Student: Which surface does this minibinder cover on its target, a Bacillus MinD family ATPase domain protein?

Target: MGGFQLEDDIVGYFKQVERYDYIIIDLDKKFFYMEVVQLKTNITSLKISLNLDKDETIIAGNVKQYDPSRLESLIQSFKHTAQTCLEHNLRSPEELFTFWKGN

Starting binder: EYYFFDPDDGAPDVSKYFKNVEIEALGDGEYKLRSKSEEDLIRAARVLLRDNPNYSFELRIRR

Modelled complex:
């Protein structure tokens, strides 16, 4: 009777709610543009551009709907992706996705 | 360290980094986390949400 306690595992679920659409990858200008799209509605909630030469980030859209720390994480992820494109000469979203699958 | 979900592939191997937590890819951008410890589950979920801000997390109440 040592196992008299009746406990189940604790369970939680992650669900993707947004997709990132990488629209412009311009290695010559070091300019990158992506859109964040809500999967339920297919509505673009954020539009983000990076100019790595000018160290400039421009964000438009439903910015107030985002927690500041979540927005910061998104921006850092996009900058990392942009640097990956520069480092590996990835000139299109298709090349980026192929690179990600191989690495 | 960053832990990214791959929407086209299986779940990342999180067992090396999150004690007592298992993850299973359910398909269509969904993942199931399970643990005997609510504290360990929530800790892992917070890190995964930080690194995957395009996801949401829902804790399921025990039956």
């Amino acid at each position: 009777m040592g196992g008299f306690q009746l406990e189940d595992d604790i369970v939680g679920y992650f669900k993707q709610v947004e997709r990132y659409d990488y629209i412009i990858i311009d290695l010559d200008k070091k300019f990158f543009y992506m859109e964040v799209v809500q999967l339920k509605t297919n509505i673009t909630s954020l539009k983000i551009s990076l100019n790595l030469d000018k160290d400039e980030t421009i964000i438009a859209g439903n910015v107030k709907q985002y927690d500041p720390s979540r927005l910061e994480s998104l921006i850092q992820s996009f900058k990392h992706t942009a640097q990956t494109c520069l480092e590996h000469n990835l000139r299109s979203p298709e090349e980026l996705f192929t690179f990600w699958k191989g690495n | 360290e960053y832990y990214f979900f791959d929407p086209d592939d299986g779940a990342p191997d999180v067992s090396k980094y999150f004690k007592n937590v298992e993850i299973e890819a359910l398909g269509d951008g969904e993942y199931k986390l399970r643990s005997k410890s609510e504290e360990d589950l929530i800790r892992a979920a917070r890190v995964l949400l930080r690194d995957n801000p395009n996801y949401s997390f829902e804790l399921r109440i025990r039956r």

Tutor: Mainly an extended strand, which pairs with the binder's third and fourth strands, plus part of a nearby helix. Every structure and outcome here is a computed prediction, not a measurement.

Student: Binder Ala45, in the helix, grazes target Phe14. After p.Ala45Gly, does the binder attach better?

Tutor: No, it is predicted to attach far less well, with no reliable placement. Glycine probably loosens the helix and removes a little packing.

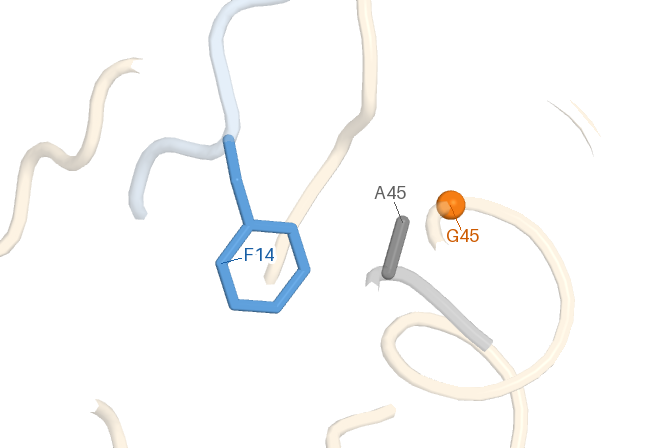
Substitution p.Ala45Gly beside target Phe14, with the old side chain gray, the new orange and the target's residues blue. Throughout, dashed lines are the polar contacts of just the one model drawn; the description keeps to bonds found in a majority of the models.

Student: Binder Arg62 rests against target Asp8. How does p.Arg62Met stack up against the incumbent, our best design so far?

Tutor: Roughly level in predicted binding. Methionine makes no lasting contact, while binder Arg34 gains a salt bridge to target Asp9, perhaps compensating.

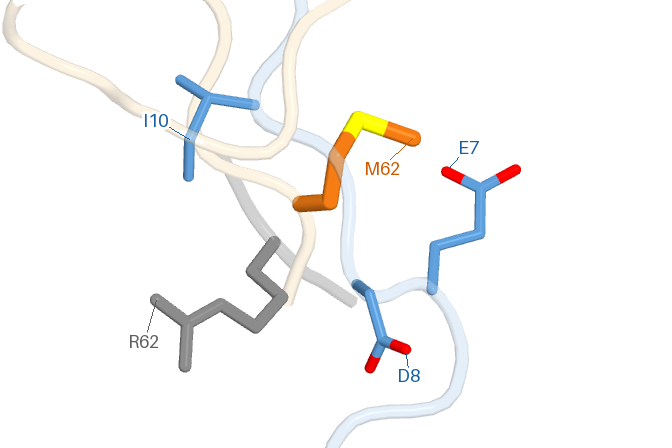
Substitution p.Arg62Met with target Glu7, Asp8 and Ile10.

Student: Binder Ser35 and Arg60 make backbone hydrogen bonds with target Ile10 and Val11 respectively, and Arg60 touches target Tyr13. Suppose p.Ser35Tyr and p.Arg60Glu are introduced?

Tutor: Binding is expected to weaken greatly, and no dependable pose emerges. Either substitution might disturb the strand pairing.

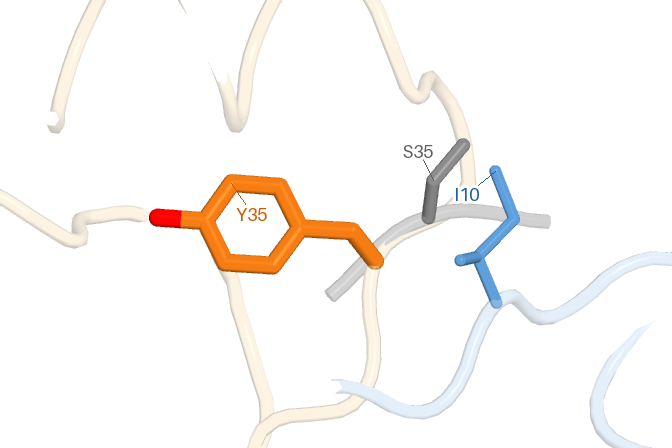
Substitution p.Ser35Tyr with target Ile10.

Student: Binder Phe5 touches target Phe14, while binder Asn54 pairs with target Val17 and Glu18 and touches Tyr20. Does p.Phe5Asn with p.Asn54Lys bind more poorly, as my colleague thinks?

Tutor: Yes, in the prediction, which leaves the placement uncertain. Lost aromatic packing or an altered loop could be responsible.

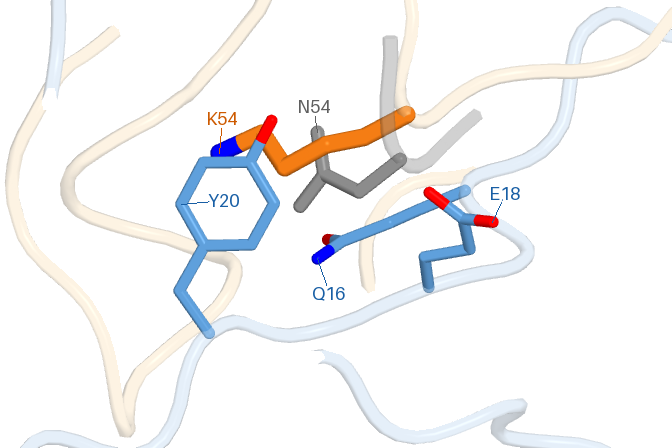
Substitution p.Asn54Lys with target Gln16, Glu18 and Tyr20.

Student: Binder Tyr55 lies against target Phe14, Lys15 and Gln16, and binder Glu58 pairs with target Tyr13. Verdict on p.Tyr55Leu with p.Glu58Tyr?

Tutor: Strongly detrimental, as modelled, without a credible pose. Losing tyrosine's broad surface at 55 may matter, but the two effects cannot be separated.

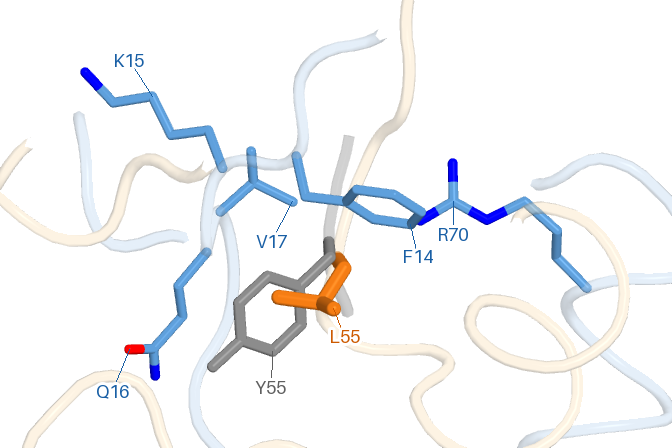
Substitution p.Tyr55Leu with target Phe14 through Val17 and Arg70.

Student: Binder Arg63 has no stable target partner. Does p.Arg63Gln make the binder attach better?

Tutor: No, predicted attachment is about as before. Glutamine also finds no partner, unsurprisingly at the chain's end, though binder Arg34 again bridges to target Asp9.

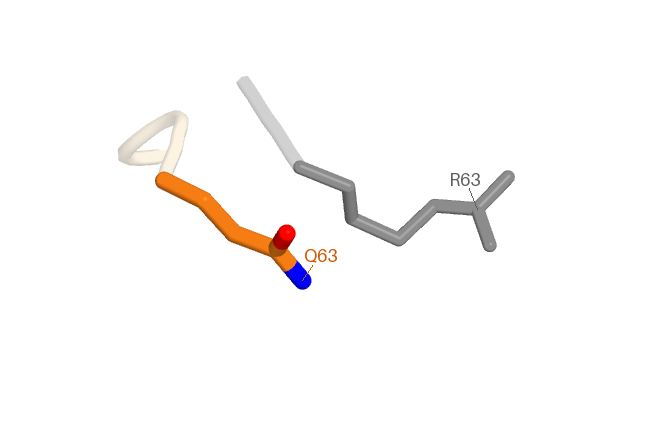
Substitution p.Arg63Gln, old binder overlaid on the new pose, with no target residue close enough to draw.

Student: Binder Leu33 pairs with target Gly12 and touches Phe14; binder Leu41 meets target Ile10 and Val11. How does p.Leu33Arg with p.Leu41Phe compare with the incumbent?

Tutor: Far behind in computed binding, with no trustworthy arrangement. A charge in this greasy patch, crowding by the ring, or both could explain it.

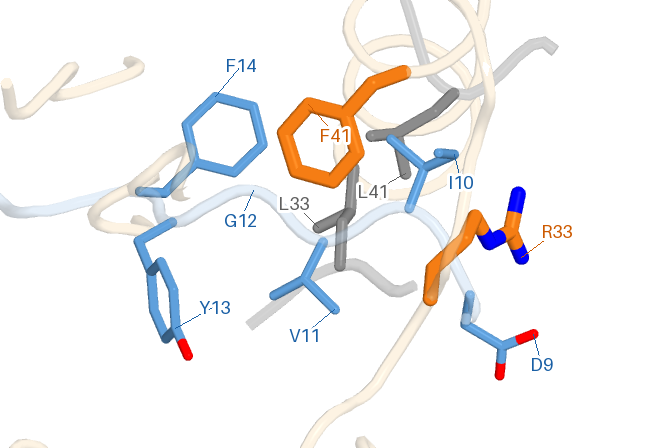
Substitutions p.Leu33Arg and p.Leu41Phe overlaid on the earlier pose, with target Asp9 through Phe14.

Student: Binder Gly29 bonds to target Gln16's backbone, and binder Leu59 skims target Ile10 through Gly12. What would happen with p.Gly29Gln and p.Leu59Tyr?

Tutor: Little change is expected. Glutamine keeps the bond and adds packing against Gln16, while tyrosine remains peripheral. Both positions seem to tolerate more bulk.

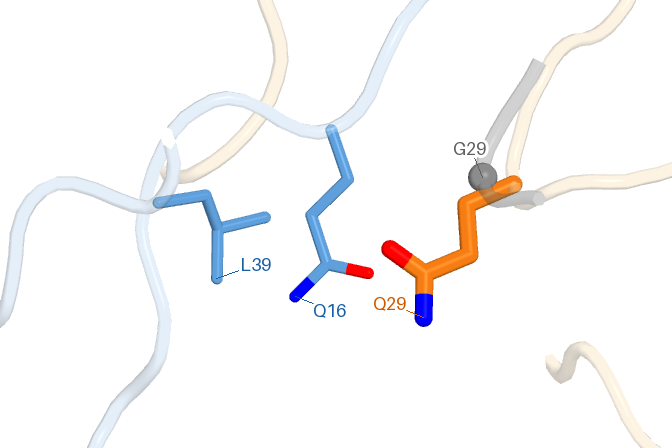
Substitution p.Gly29Gln with target Gln16 and Leu39.

Student: Binder Asn54 still meets target Val17, Glu18 and Tyr20. Is it true that p.Asn54Ser weakens binding?

Tutor: No, predicted binding is comparable. Serine preserves those contacts and adds a backbone hydrogen bond to Tyr20, suggesting that the asparagine side chain is dispensable.

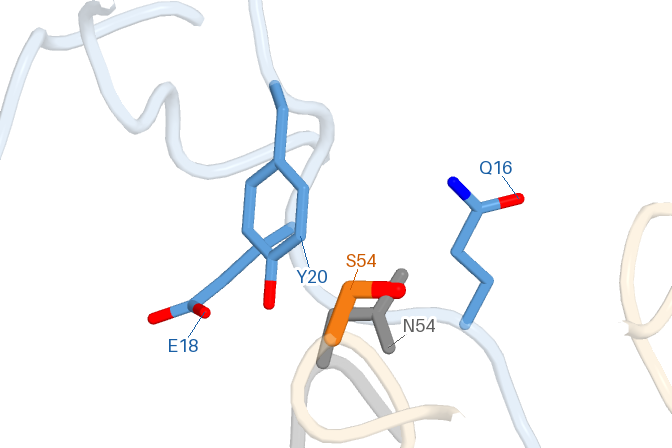
Substitution p.Asn54Ser with target Gln16, Glu18 and Tyr20.

Student: Back to binder Ala45, just brushing target Phe14. Verdict on p.Ala45Phe?

Tutor: Detrimental, by prediction. The ring reaches Phe14, but the pose shifts: binder Phe5 loses that same partner, and binder Asn54 trades its backbone bonds with target Val17 and Glu18 for one with Tyr20. Considering glycine too, alanine seems to fit this space.

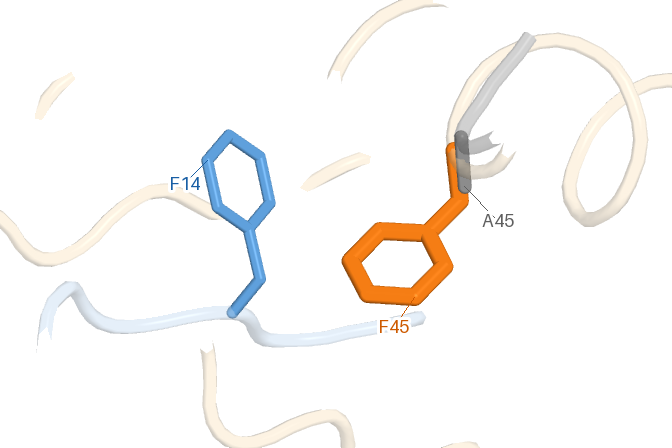
Substitution p.Ala45Phe with target Phe14, old binder overlaid on the new pose.

Student: Binder Phe4, in the first strand, hardly reaches target Ser77. Does the binder attach better after p.Phe4Arg?

Tutor: Yes, far better in the prediction, so this candidate replaces the start as incumbent. Arginine lies against target Trp100, and binder Ala45 now packs with target Phe14. A long, positive side chain may suit tryptophan's electron-rich ring.

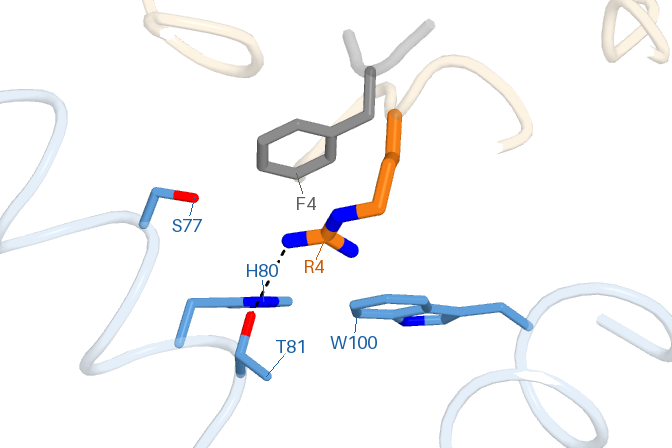
Substitution p.Phe4Arg with target Ser77, His80, Thr81 and Trp100.

Student: Binder Glu58, in the fourth strand, shares a backbone bond with target Tyr13. How does p.Glu58Leu stack up?

Tutor: Ahead in predicted binding, and it becomes the incumbent. Leucine pairs with target Lys15 instead, implying that the strand slides two residues. Binder Arg4 now touches target Arg70, and binder Asp6 and Asp8 gain hydrogen bonds to target Tyr20 and His80 respectively. A nonpolar side chain may favor this alignment.

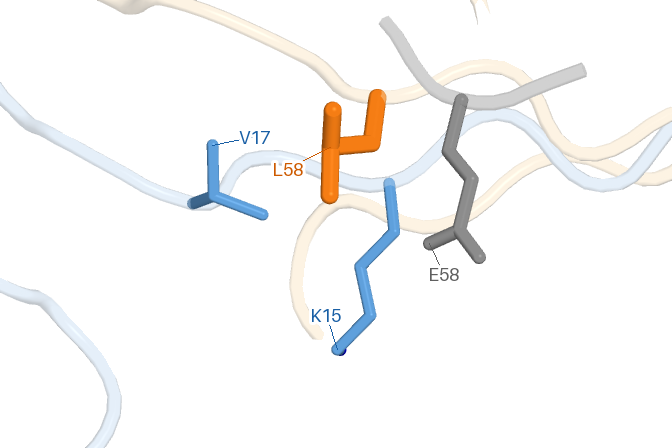
Substitution p.Glu58Leu with target Lys15 and Val17, old binder overlaid on the new pose.

Student: Binder Asp6 bonds to target Tyr20 and forms a salt bridge with Arg70; binder Glu38 grazes target Ile10. Suppose p.Asp6Thr and p.Glu38Gln come together?

Tutor: Predicted binding falls sharply. Glutamine packs against Ile10, but threonine only skims target Trp100, the pose moves, and binder Arg4 loses its salt bridge to target Glu18. Removing aspartate's charge is a plausible cause, though not an isolated one.

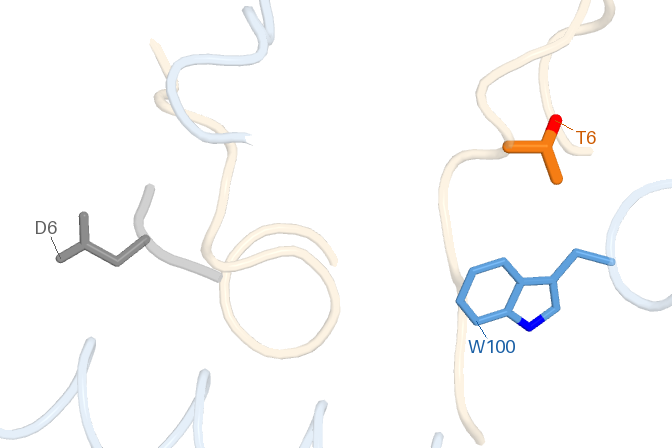
Substitution p.Asp6Thr with target Trp100, old binder overlaid on the new pose.

Student: Binder Lys32 lies across target Val11 and Tyr13. Does p.Lys32Arg bind more poorly, as my colleague supposes?

Tutor: No, computed binding is comparable, and the incumbent stays. Arginine keeps the packing and hydrogen-bonds to Tyr13, perhaps offset by binder Asp8 losing its bond to target His80.

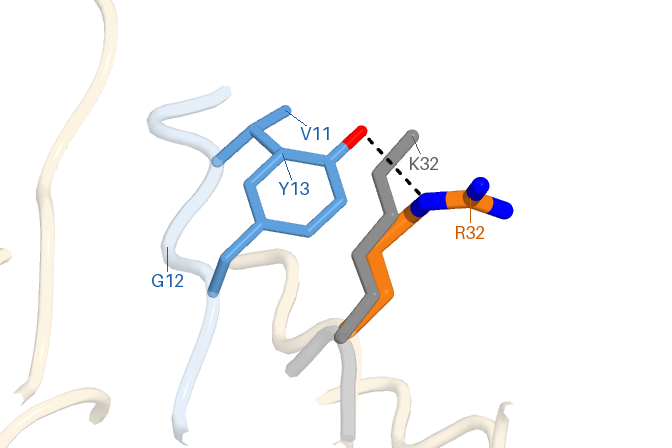
Substitution p.Lys32Arg with target Val11, Gly12 and Tyr13.

Student: Binder Arg60 now pairs with target Tyr13's backbone. Verdict on p.Arg60Ala?

Tutor: Detrimental, as modelled. Alanine pairs and packs with target Val11 instead, and in the shifted pose binder Arg4 loses target Glu18 and Arg70. A longer side chain may help hold the strand's alignment.

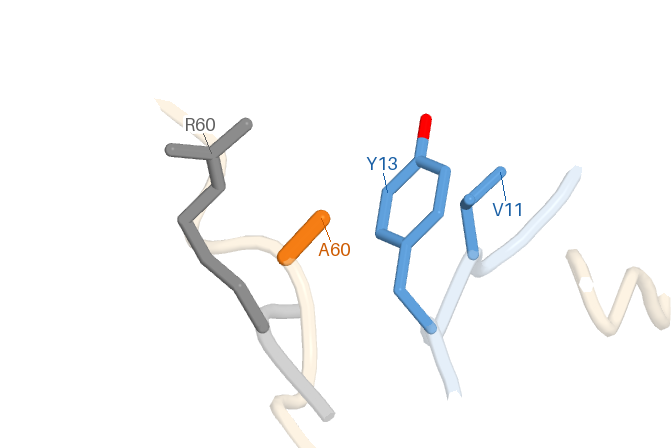
Substitution p.Arg60Ala with target Val11 and Tyr13, old binder overlaid on the new pose.

Student: Binder Phe57 covers target Phe14, Lys15 and Gln16, with binder Arg60 still paired to target Tyr13. Do p.Phe57Trp and p.Arg60Glu improve attachment?

Tutor: Yes, this candidate is predicted to attach better and becomes the incumbent. Both positions keep their contacts; binder Arg62 gains packing with target Tyr13, while binder Asn52 loses a hydrogen bond to target Gln16. The larger ring or the reversed charge might help, but the contacts do not settle which. Glutamate at 60 also appears in the earlier, poorly faring candidate with p.Ser35Tyr, so that result cannot rule it out.

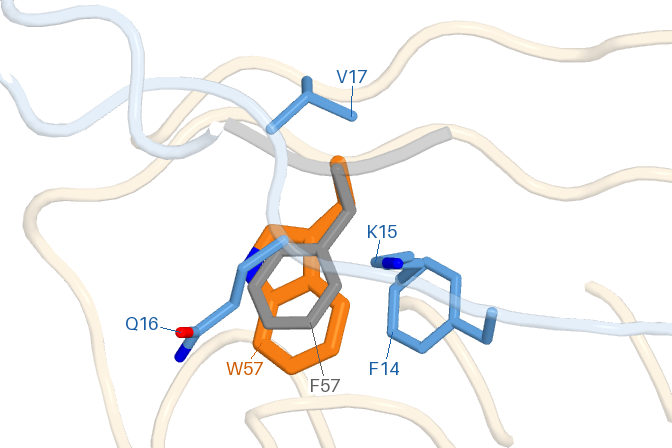
Substitution p.Phe57Trp with target Phe14, Lys15, Gln16 and Val17.

Student: Which design is best overall?

Tutor: The one carrying p.Phe4Arg, p.Glu58Leu, p.Phe57Trp and p.Arg60Glu. It is predicted to bind far better than the start, with a confidently modelled interface.

Final binder: EYYRFDPDDGAPDVSKYFKNVEIEALGDGEYKLRSKSEEDLIRAARVLLRDNPNYSWLLEIRR

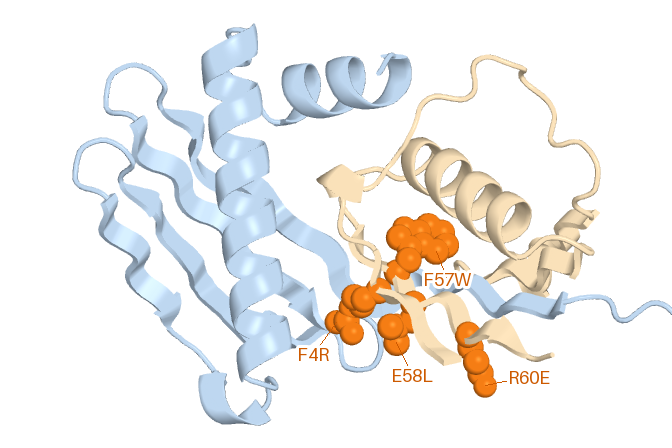
The final complex, target pale blue and binder pale orange, with side chains that differ from the start as orange spheres.

Student: What does this target want from a binder?

Tutor: The predictions favor backbone pairing on both sides of the target's strand, through binder positions 29, 31, 33 and 35 on one side and 54, 56, 58, 60 and 62 on the other. They favor nonpolar packing around target Phe14, supplied by binder Phe5, Tyr31, Ala45, Leu48, Trp57 and Leu59, together with leucine at 58 and apparently something longer than alanine at 60.

Toward the helices they favor complementary charges: binder Arg4 with target Glu18, despite target Arg70 close by, and binder Asp6 with that Arg70. They disfavor glycine or phenylalanine at binder position 45 and alanine at 60. Less certainly, because the substitutions come in pairs, they discourage a charge at 33, extra bulk at 35 or 41, and removing the aspartate at 6 or the rings at 5 and 55.